The target is a bacterial rRNA maturation factor.

Target sequence: MIKVNVYKQSNYPIKATKIKAVVQLVLEKNGIMSDSTVEVALVGRKKIAELAMSYLGESEQVAGEHPVLAFPDSEIDQPFIYQPGHDLYLGEIIIGYPKAVETANTSGKLVEQVVLELAEHGALHLAGIHHD

Starting minibinder: NRISDEDLERLRRRAREIRRKGFAEAFPSEEEYEEFLSFLRRLAESGSERARSILRSIERYDWANEIDRLLIVVLARRFLREMLREQ

This is the structural model for those sequences.
């Protein structure tokens, strides 16, 4: 039902199937039951910084510090405009892999563990579990 | 600078396609992507700072790269939302 496409900017040793499972589970538990699509990308520091500067208007100094950015489709227009017979496009989750490595090192977690937690956080944002 | 009725309808159609199809089908060919870029350049030349800002970001990306295509769509959605709200 929920199609999660996973893209990696580099050969990051993270199992895409685990990312898909976590995102699917979070969305399903939060009421997303229709056929849906989510895009997930693991990127380097420069790419996520460029996106944060362009989309959020942030300075270069803070833009590269994002571990994850989530772009729900509902923020673009009206939330949950459902059309029967069409897949619901939920949005995108962009994960900064080098920041995830830093977090794993400082927290004593495996990098994959941190990436999965970031994917979960992004999925909650797409499901509307986020305040301004 | 006001956007012509024809350009406004092009913006609305592009916004619907991106929302319905996701990034993989928002620009089904490089030709359609280049047409969108040309449209943005025209808006930027006519005074749209939003079009100019988005172009600076998008033009550094490579259409052939899957992740860059995803980021292009993210930025295009923001641009289209902002332009349509102001019309």

None of these binders has been made or assayed, so every structure and binding effect is a prediction.

## Positions 68, 75 and 77

Q: What happens with glutamate in place of the binder's Asp68, alanine in place of Leu75 and lysine in place of Arg77?

A: The calculation strongly disfavors this design and finds no reliable complex. Originally, Asp68 forms a salt bridge with target Lys47, Leu75 rests against target Leu51, Ser54 and Tyr55, and Arg77 pairs with target Asp73 and Glu92. No single swap can yet be blamed.

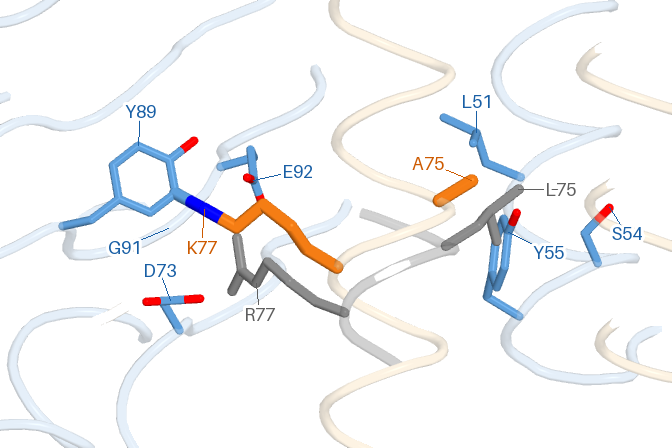
Swaps at 75 and 77 near target Tyr55, Asp73 and Glu92, with old side chains gray, new ones orange and target residues blue. Only one of the repeated predictions is pictured each time, with dashes for its possible hydrogen bonds; a bond that most other predictions lack is treated as absent in the text.

## Position 75

Q: What about glutamate in place of Leu75?

A: The ranking is essentially unchanged, so the starting design remains the incumbent. A hydrogen bond to target Ser54 replaces leucine's packing, perhaps an even trade.

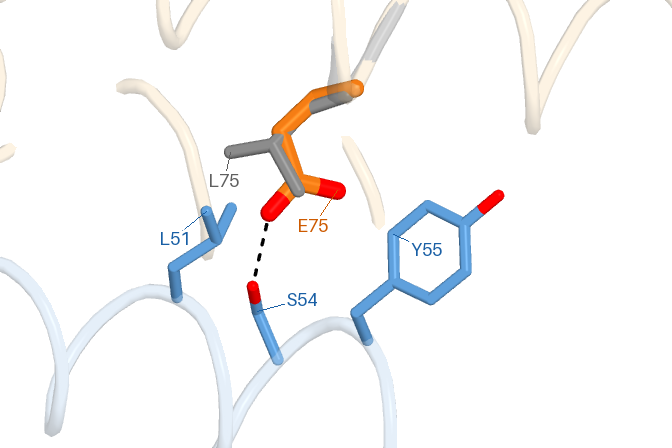
Glutamate at 75 with target Leu51, Ser54 and Tyr55.

## Position 68

Q: How does glutamate in place of Asp68 fare alone?

A: It is predicted to impair binding severely, leaving no dependable pose. The charge is the same, so the salt bridge to target Lys47 may need aspartate's shorter reach. This swap could explain the first design's result by itself.

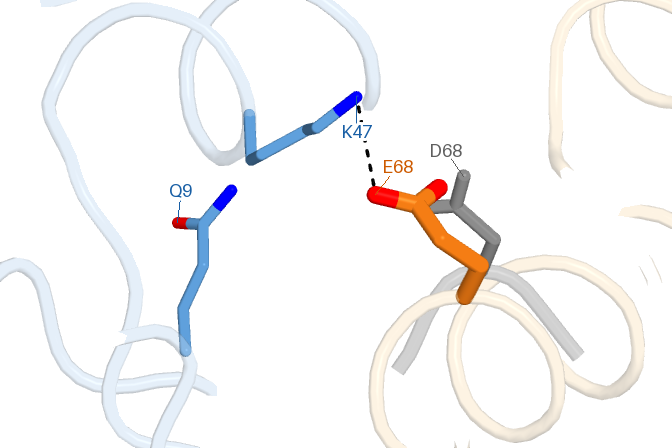
Glutamate at 68 with target Gln9 and Lys47.

## Position 81

Q: Does histidine in place of Arg81 matter?

A: It ranks about level and is not kept. Arginine only grazes target Glu75, while histidine lies against Glu75 and Ile76, to no evident benefit.

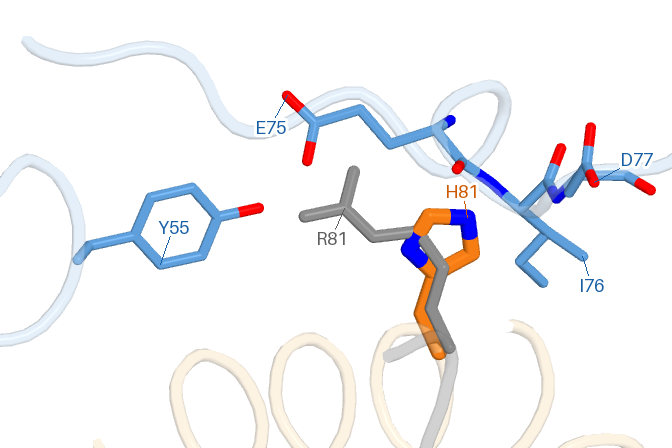
Histidine at 81 with target Glu75 and Ile76.

## Positions 66, 70 and 74

Q: What comes of leucine in place of Glu66, with isoleucine in place of both Leu70 and Val74?

A: This design ranks higher and becomes the incumbent. Leu66 keeps the contact with target Tyr7, and Ile70 shifts from target Glu39 to that same ring. Ile74 retains target Tyr55, Phe71 and Glu92 while also reaching Leu51 and Ile94. Fuller hydrophobic packing probably helps, though the swaps' separate contributions are unknown.

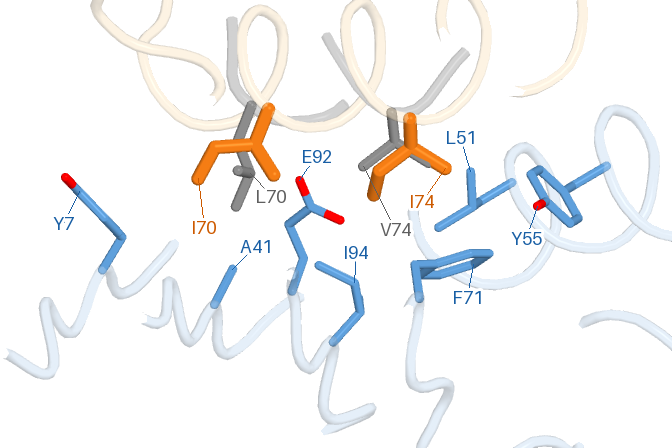
Isoleucines at 70 and 74 with target Tyr7, Leu51, Tyr55 and Ile94.

## Position 71

Q: And tyrosine in place of Leu71?

A: The calculation favors it, and it is carried forward. Tyrosine keeps leucine's contacts with target Lys47 and Leu51, adds Ile94, and hydrogen-bonds to the Lys47 backbone. A ring with a polar tip seems to suit this spot. Elsewhere, binder Tyr61 gains a hydrogen bond to target Glu50, while binder Ser57 loses one to target Ser54.

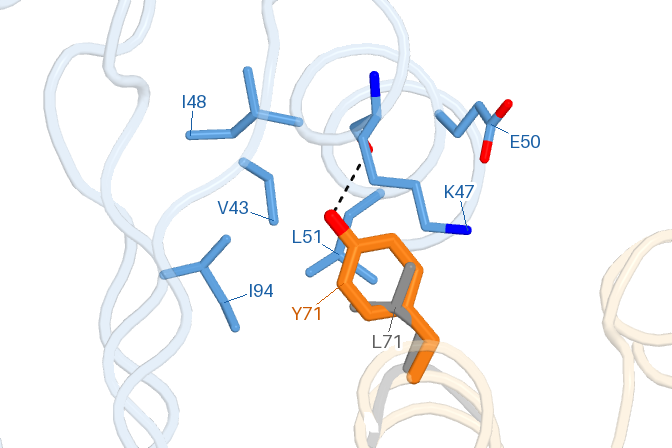
Tyrosine at 71 with target Lys47, Leu51 and Ile94.

## Position 67

Q: What does aspartate in place of Ile67 do?

A: It ranks far lower, with no credible pose. Isoleucine nestles among target Tyr7, Lys8, Gln9 and Val43, where burying a charge is probably costly.

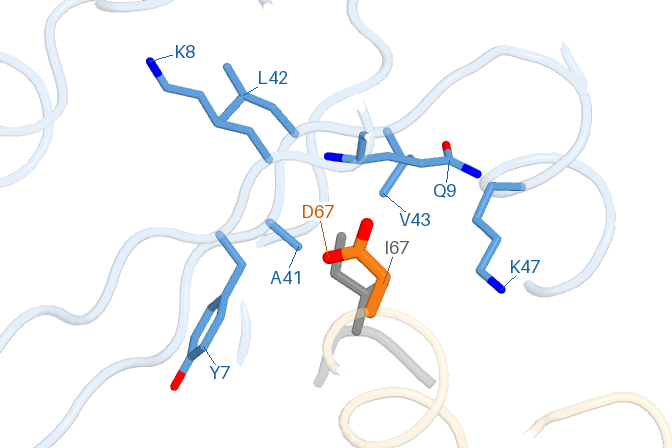
Aspartate at 67, overlaid on the earlier pose, with target Tyr7, Lys8, Gln9 and Val43.

## Position 20

Q: How does glycine in place of Arg20 compare?

A: It is predicted to improve binding and joins the incumbent. Arginine's contact with target His86 gives way to a backbone hydrogen bond with target Asp73, which glycine's flexibility may allow. Binder Phe23 regains a contact with target Tyr7, although binder Arg77 loses its hold on target Phe71 and Asp73.

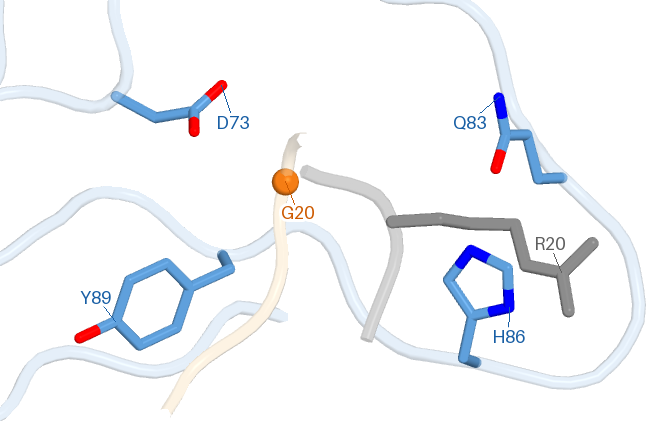
Glycine at 20 with target Asp73 and His86.

## Positions 66, 77 and 78

Q: What follows from phenylalanine in place of Leu66, glutamine in place of Arg77 and methionine in place of Arg78?

A: The design is heavily disfavored, and its placement is uncertain. Glutamine cannot keep Arg77's salt bridge to target Glu92, nor can methionine's side chain replace Arg78's hydrogen bonds to the backbone of target Ser54 and Tyr55. Either loss could matter, as could extra bulk beside target Tyr7.

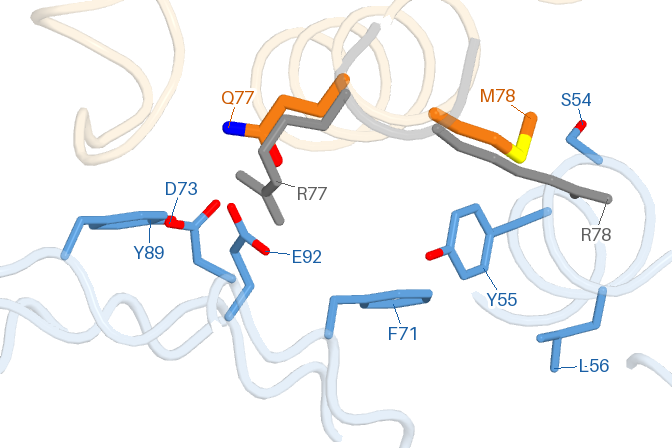
Swaps at 77 and 78 with target Ser54, Tyr55 and Glu92.

## Positions 71, 75 and 78

Q: What about valine in place of Tyr71, glycine in place of Leu75 and tyrosine in place of Arg78?

A: Together they rank lower. Val71 lacks the hydrogen bond to target Lys47, and Gly75 leaves target Leu51 and scarcely reaches Tyr55. Tyr78 lies against target Tyr55, Leu56 and Phe71 but forgoes arginine's backbone bonds, which binder Arg50 picks up. Glycine may also loosen the helix.

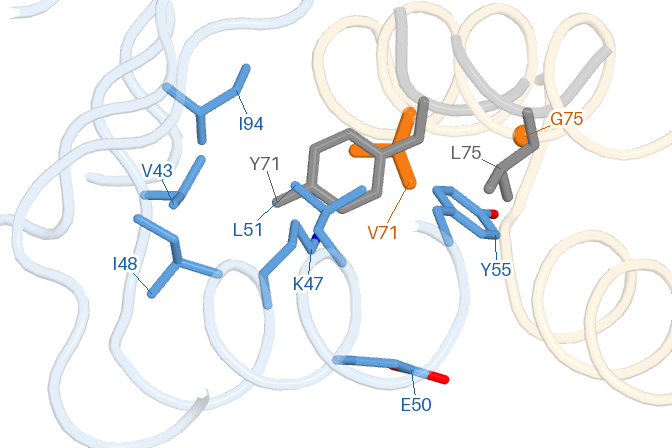
Valine at 71 and glycine at 75 with target Lys47, Leu51 and Tyr55.

## Position 22

Q: What is the effect of serine in place of Gly22?

A: It is predicted to impair binding. Serine sits more firmly against target Tyr89, but binder Phe23 loses target Tyr7, a possible cost in this version of the loop.

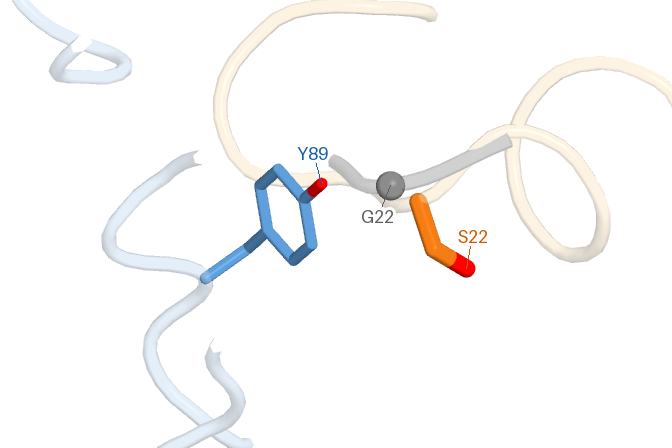
Serine at 22 with target Tyr89.

## Positions 19, 74 and 78

Q: How do valine in place of Arg19, leucine in place of Ile74 and tyrosine in place of Arg78 fare?

A: They rank much lower and yield no trustworthy complex. Arg19 only skims the target, whereas Ile74 fits among target Leu51, Tyr55, Phe71 and Ile94. Leucine's different branching may fit poorly there, but Arg78's hydrogen bonds are also at stake.

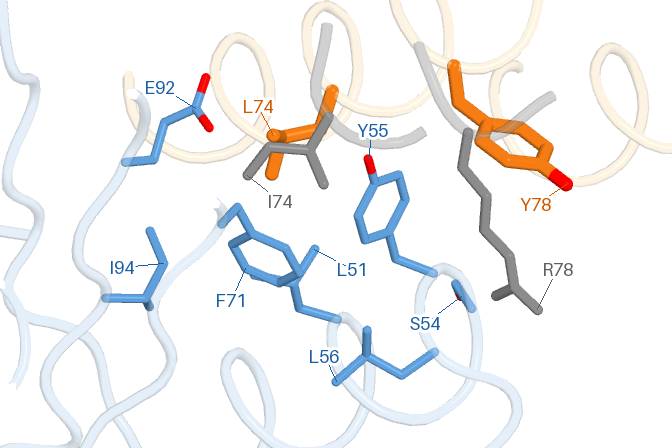
Swaps at 74 and 78 with target Leu51, Tyr55, Phe71 and Ile94.

## Positions 19, 22 and 82

Q: What happens with serine in place of Arg19, asparagine in place of Gly22 and aspartate in place of Glu82?

A: Predicted binding hardly changes, and the incumbent stays. Asn22 hydrogen-bonds to target Glu39 and meets Tyr89, while positions 19 and 82 make little or no contact. Losses elsewhere, including binder Tyr61's bond to target Glu50, may offset the gains.

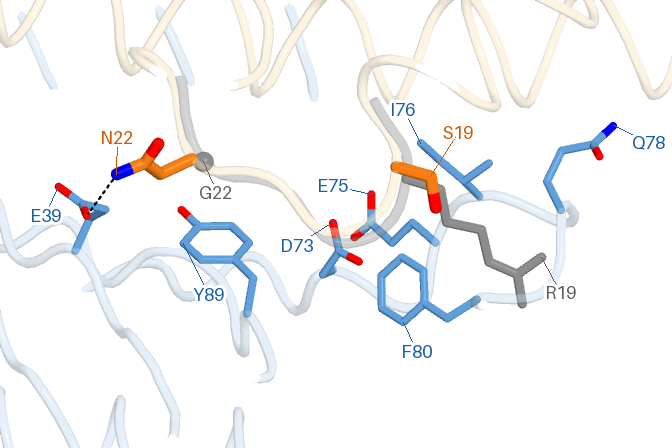
Swaps at 19 and 22 with target Glu39, Asp73 and Tyr89.

## Position 67 again

Q: What does threonine in place of Ile67 do?

A: The calculation disfavors it sharply. Threonine still touches target Tyr7, Lys8 and Gln9 but loses Ala41 and Val43, and binder Leu75 parts from target Leu51 and Tyr55. Together with the aspartate result, this suggests a need for nonpolar bulk.

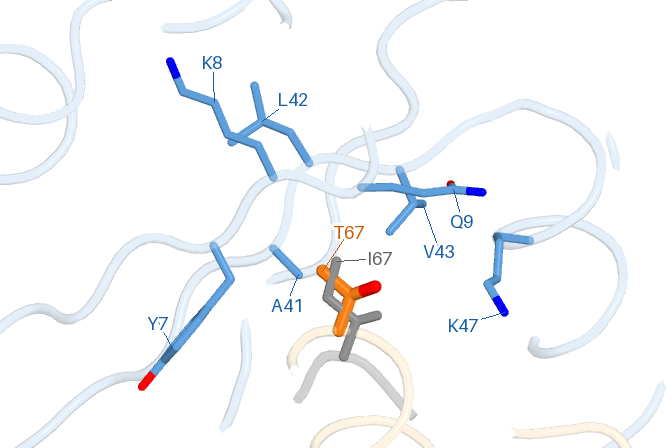
Threonine at 67 with target Tyr7, Ala41 and Val43.

## Positions 19, 22 and 61

Q: What comes of valine in place of Arg19, serine in place of Gly22 and phenylalanine in place of Tyr61?

A: The combination ranks higher and takes over as incumbent. Val19 brushes target Asp73, Ser22 meets target Tyr89, and Phe61 gives up the hydrogen bond to target Glu50. Binder Ser57 bonds to target Ser54 again. Ser22 was disfavored alone, so context seems to matter, but the contacts do not clearly explain the gain.

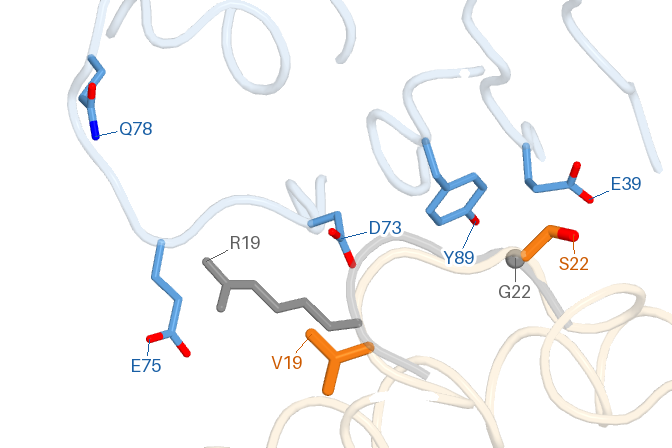
Swaps at 19 and 22 with target Asp73 and Tyr89.

## Positions 21, 61 and 71

Q: And alanine in place of Lys21, tyrosine in place of Phe61 and glutamine in place of Tyr71?

A: Predicted binding falls steeply, and no convincing pose emerges. Lys21 makes only glancing contact, and earlier incumbents carried Tyr61. Suspicion therefore falls on removing Tyr71's ring from target Lys47, Leu51 and Ile94, though that swap is not isolated.

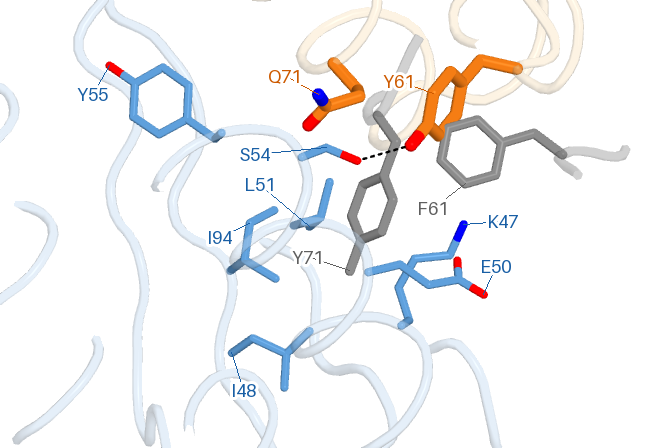
Swaps at 61 and 71 with target Lys47, Glu50, Leu51 and Ile94.

## Position 46

Q: Does lysine in place of Ser46 matter?

A: The calculation is indifferent, and the swap is dropped. Neither side chain makes lasting contact with the target.

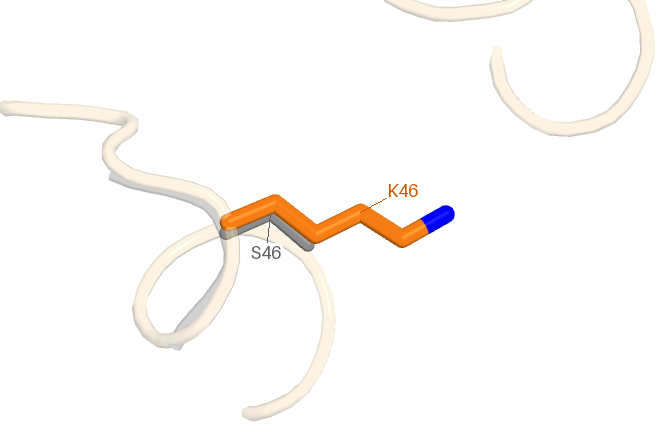
Lysine at 46, with no target residue near enough to draw.

## What this target wants

The best design carries Val19, Gly20, Ser22, Phe61, Leu66, Ile70, Tyr71 and Ile74. It ranks far above the start, with a confidently predicted interface.

Final sequence: NRISDEDLERLRRRAREIVGKSFAEAFPSEEEYEEFLSFLRRLAESGSERARSILRSIERFDWANLIDRIYIVILARRFLREMLREQ

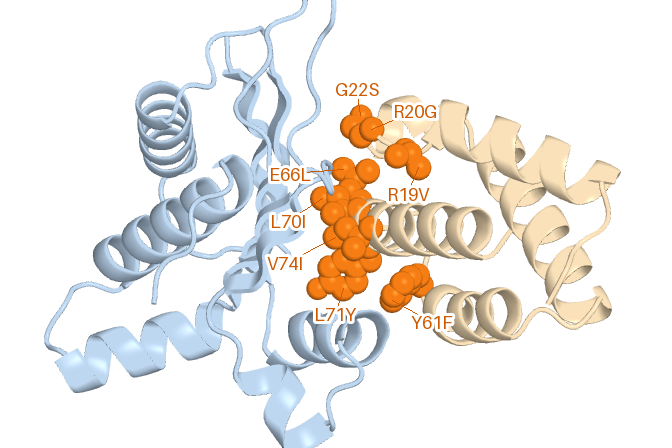
The final complex, with the target pale blue, the binder pale orange and changed side chains as orange spheres.

The predictions favor a largely hydrophobic face on the binder's fourth helix. Ile67 sits against target Tyr7, Ala41 and Val43, Tyr71 packs and hydrogen-bonds at target Lys47, and Ile74 lies among target Leu51, Tyr55 and Phe71. Leu66 and Ile70, favored jointly with Ile74, cover target Tyr7.

Around that face, they favor a short acid at 68 for target Lys47 and glycine at 20 for a backbone bond to target Asp73. Arg77, paired with target Asp73 and Glu92, and Arg78, bonded to the backbone of target Ser54 and Tyr55, look worth keeping, although neither was changed alone.

The clearest things to avoid are aspartate or threonine at 67 and glutamate at 68. Designs that replace Tyr71 or Ile74 also rank lower, always alongside other swaps. Binder positions 46, 75 and 81 each tolerate the single swap tried there, while serine at 22 is favored only in combination.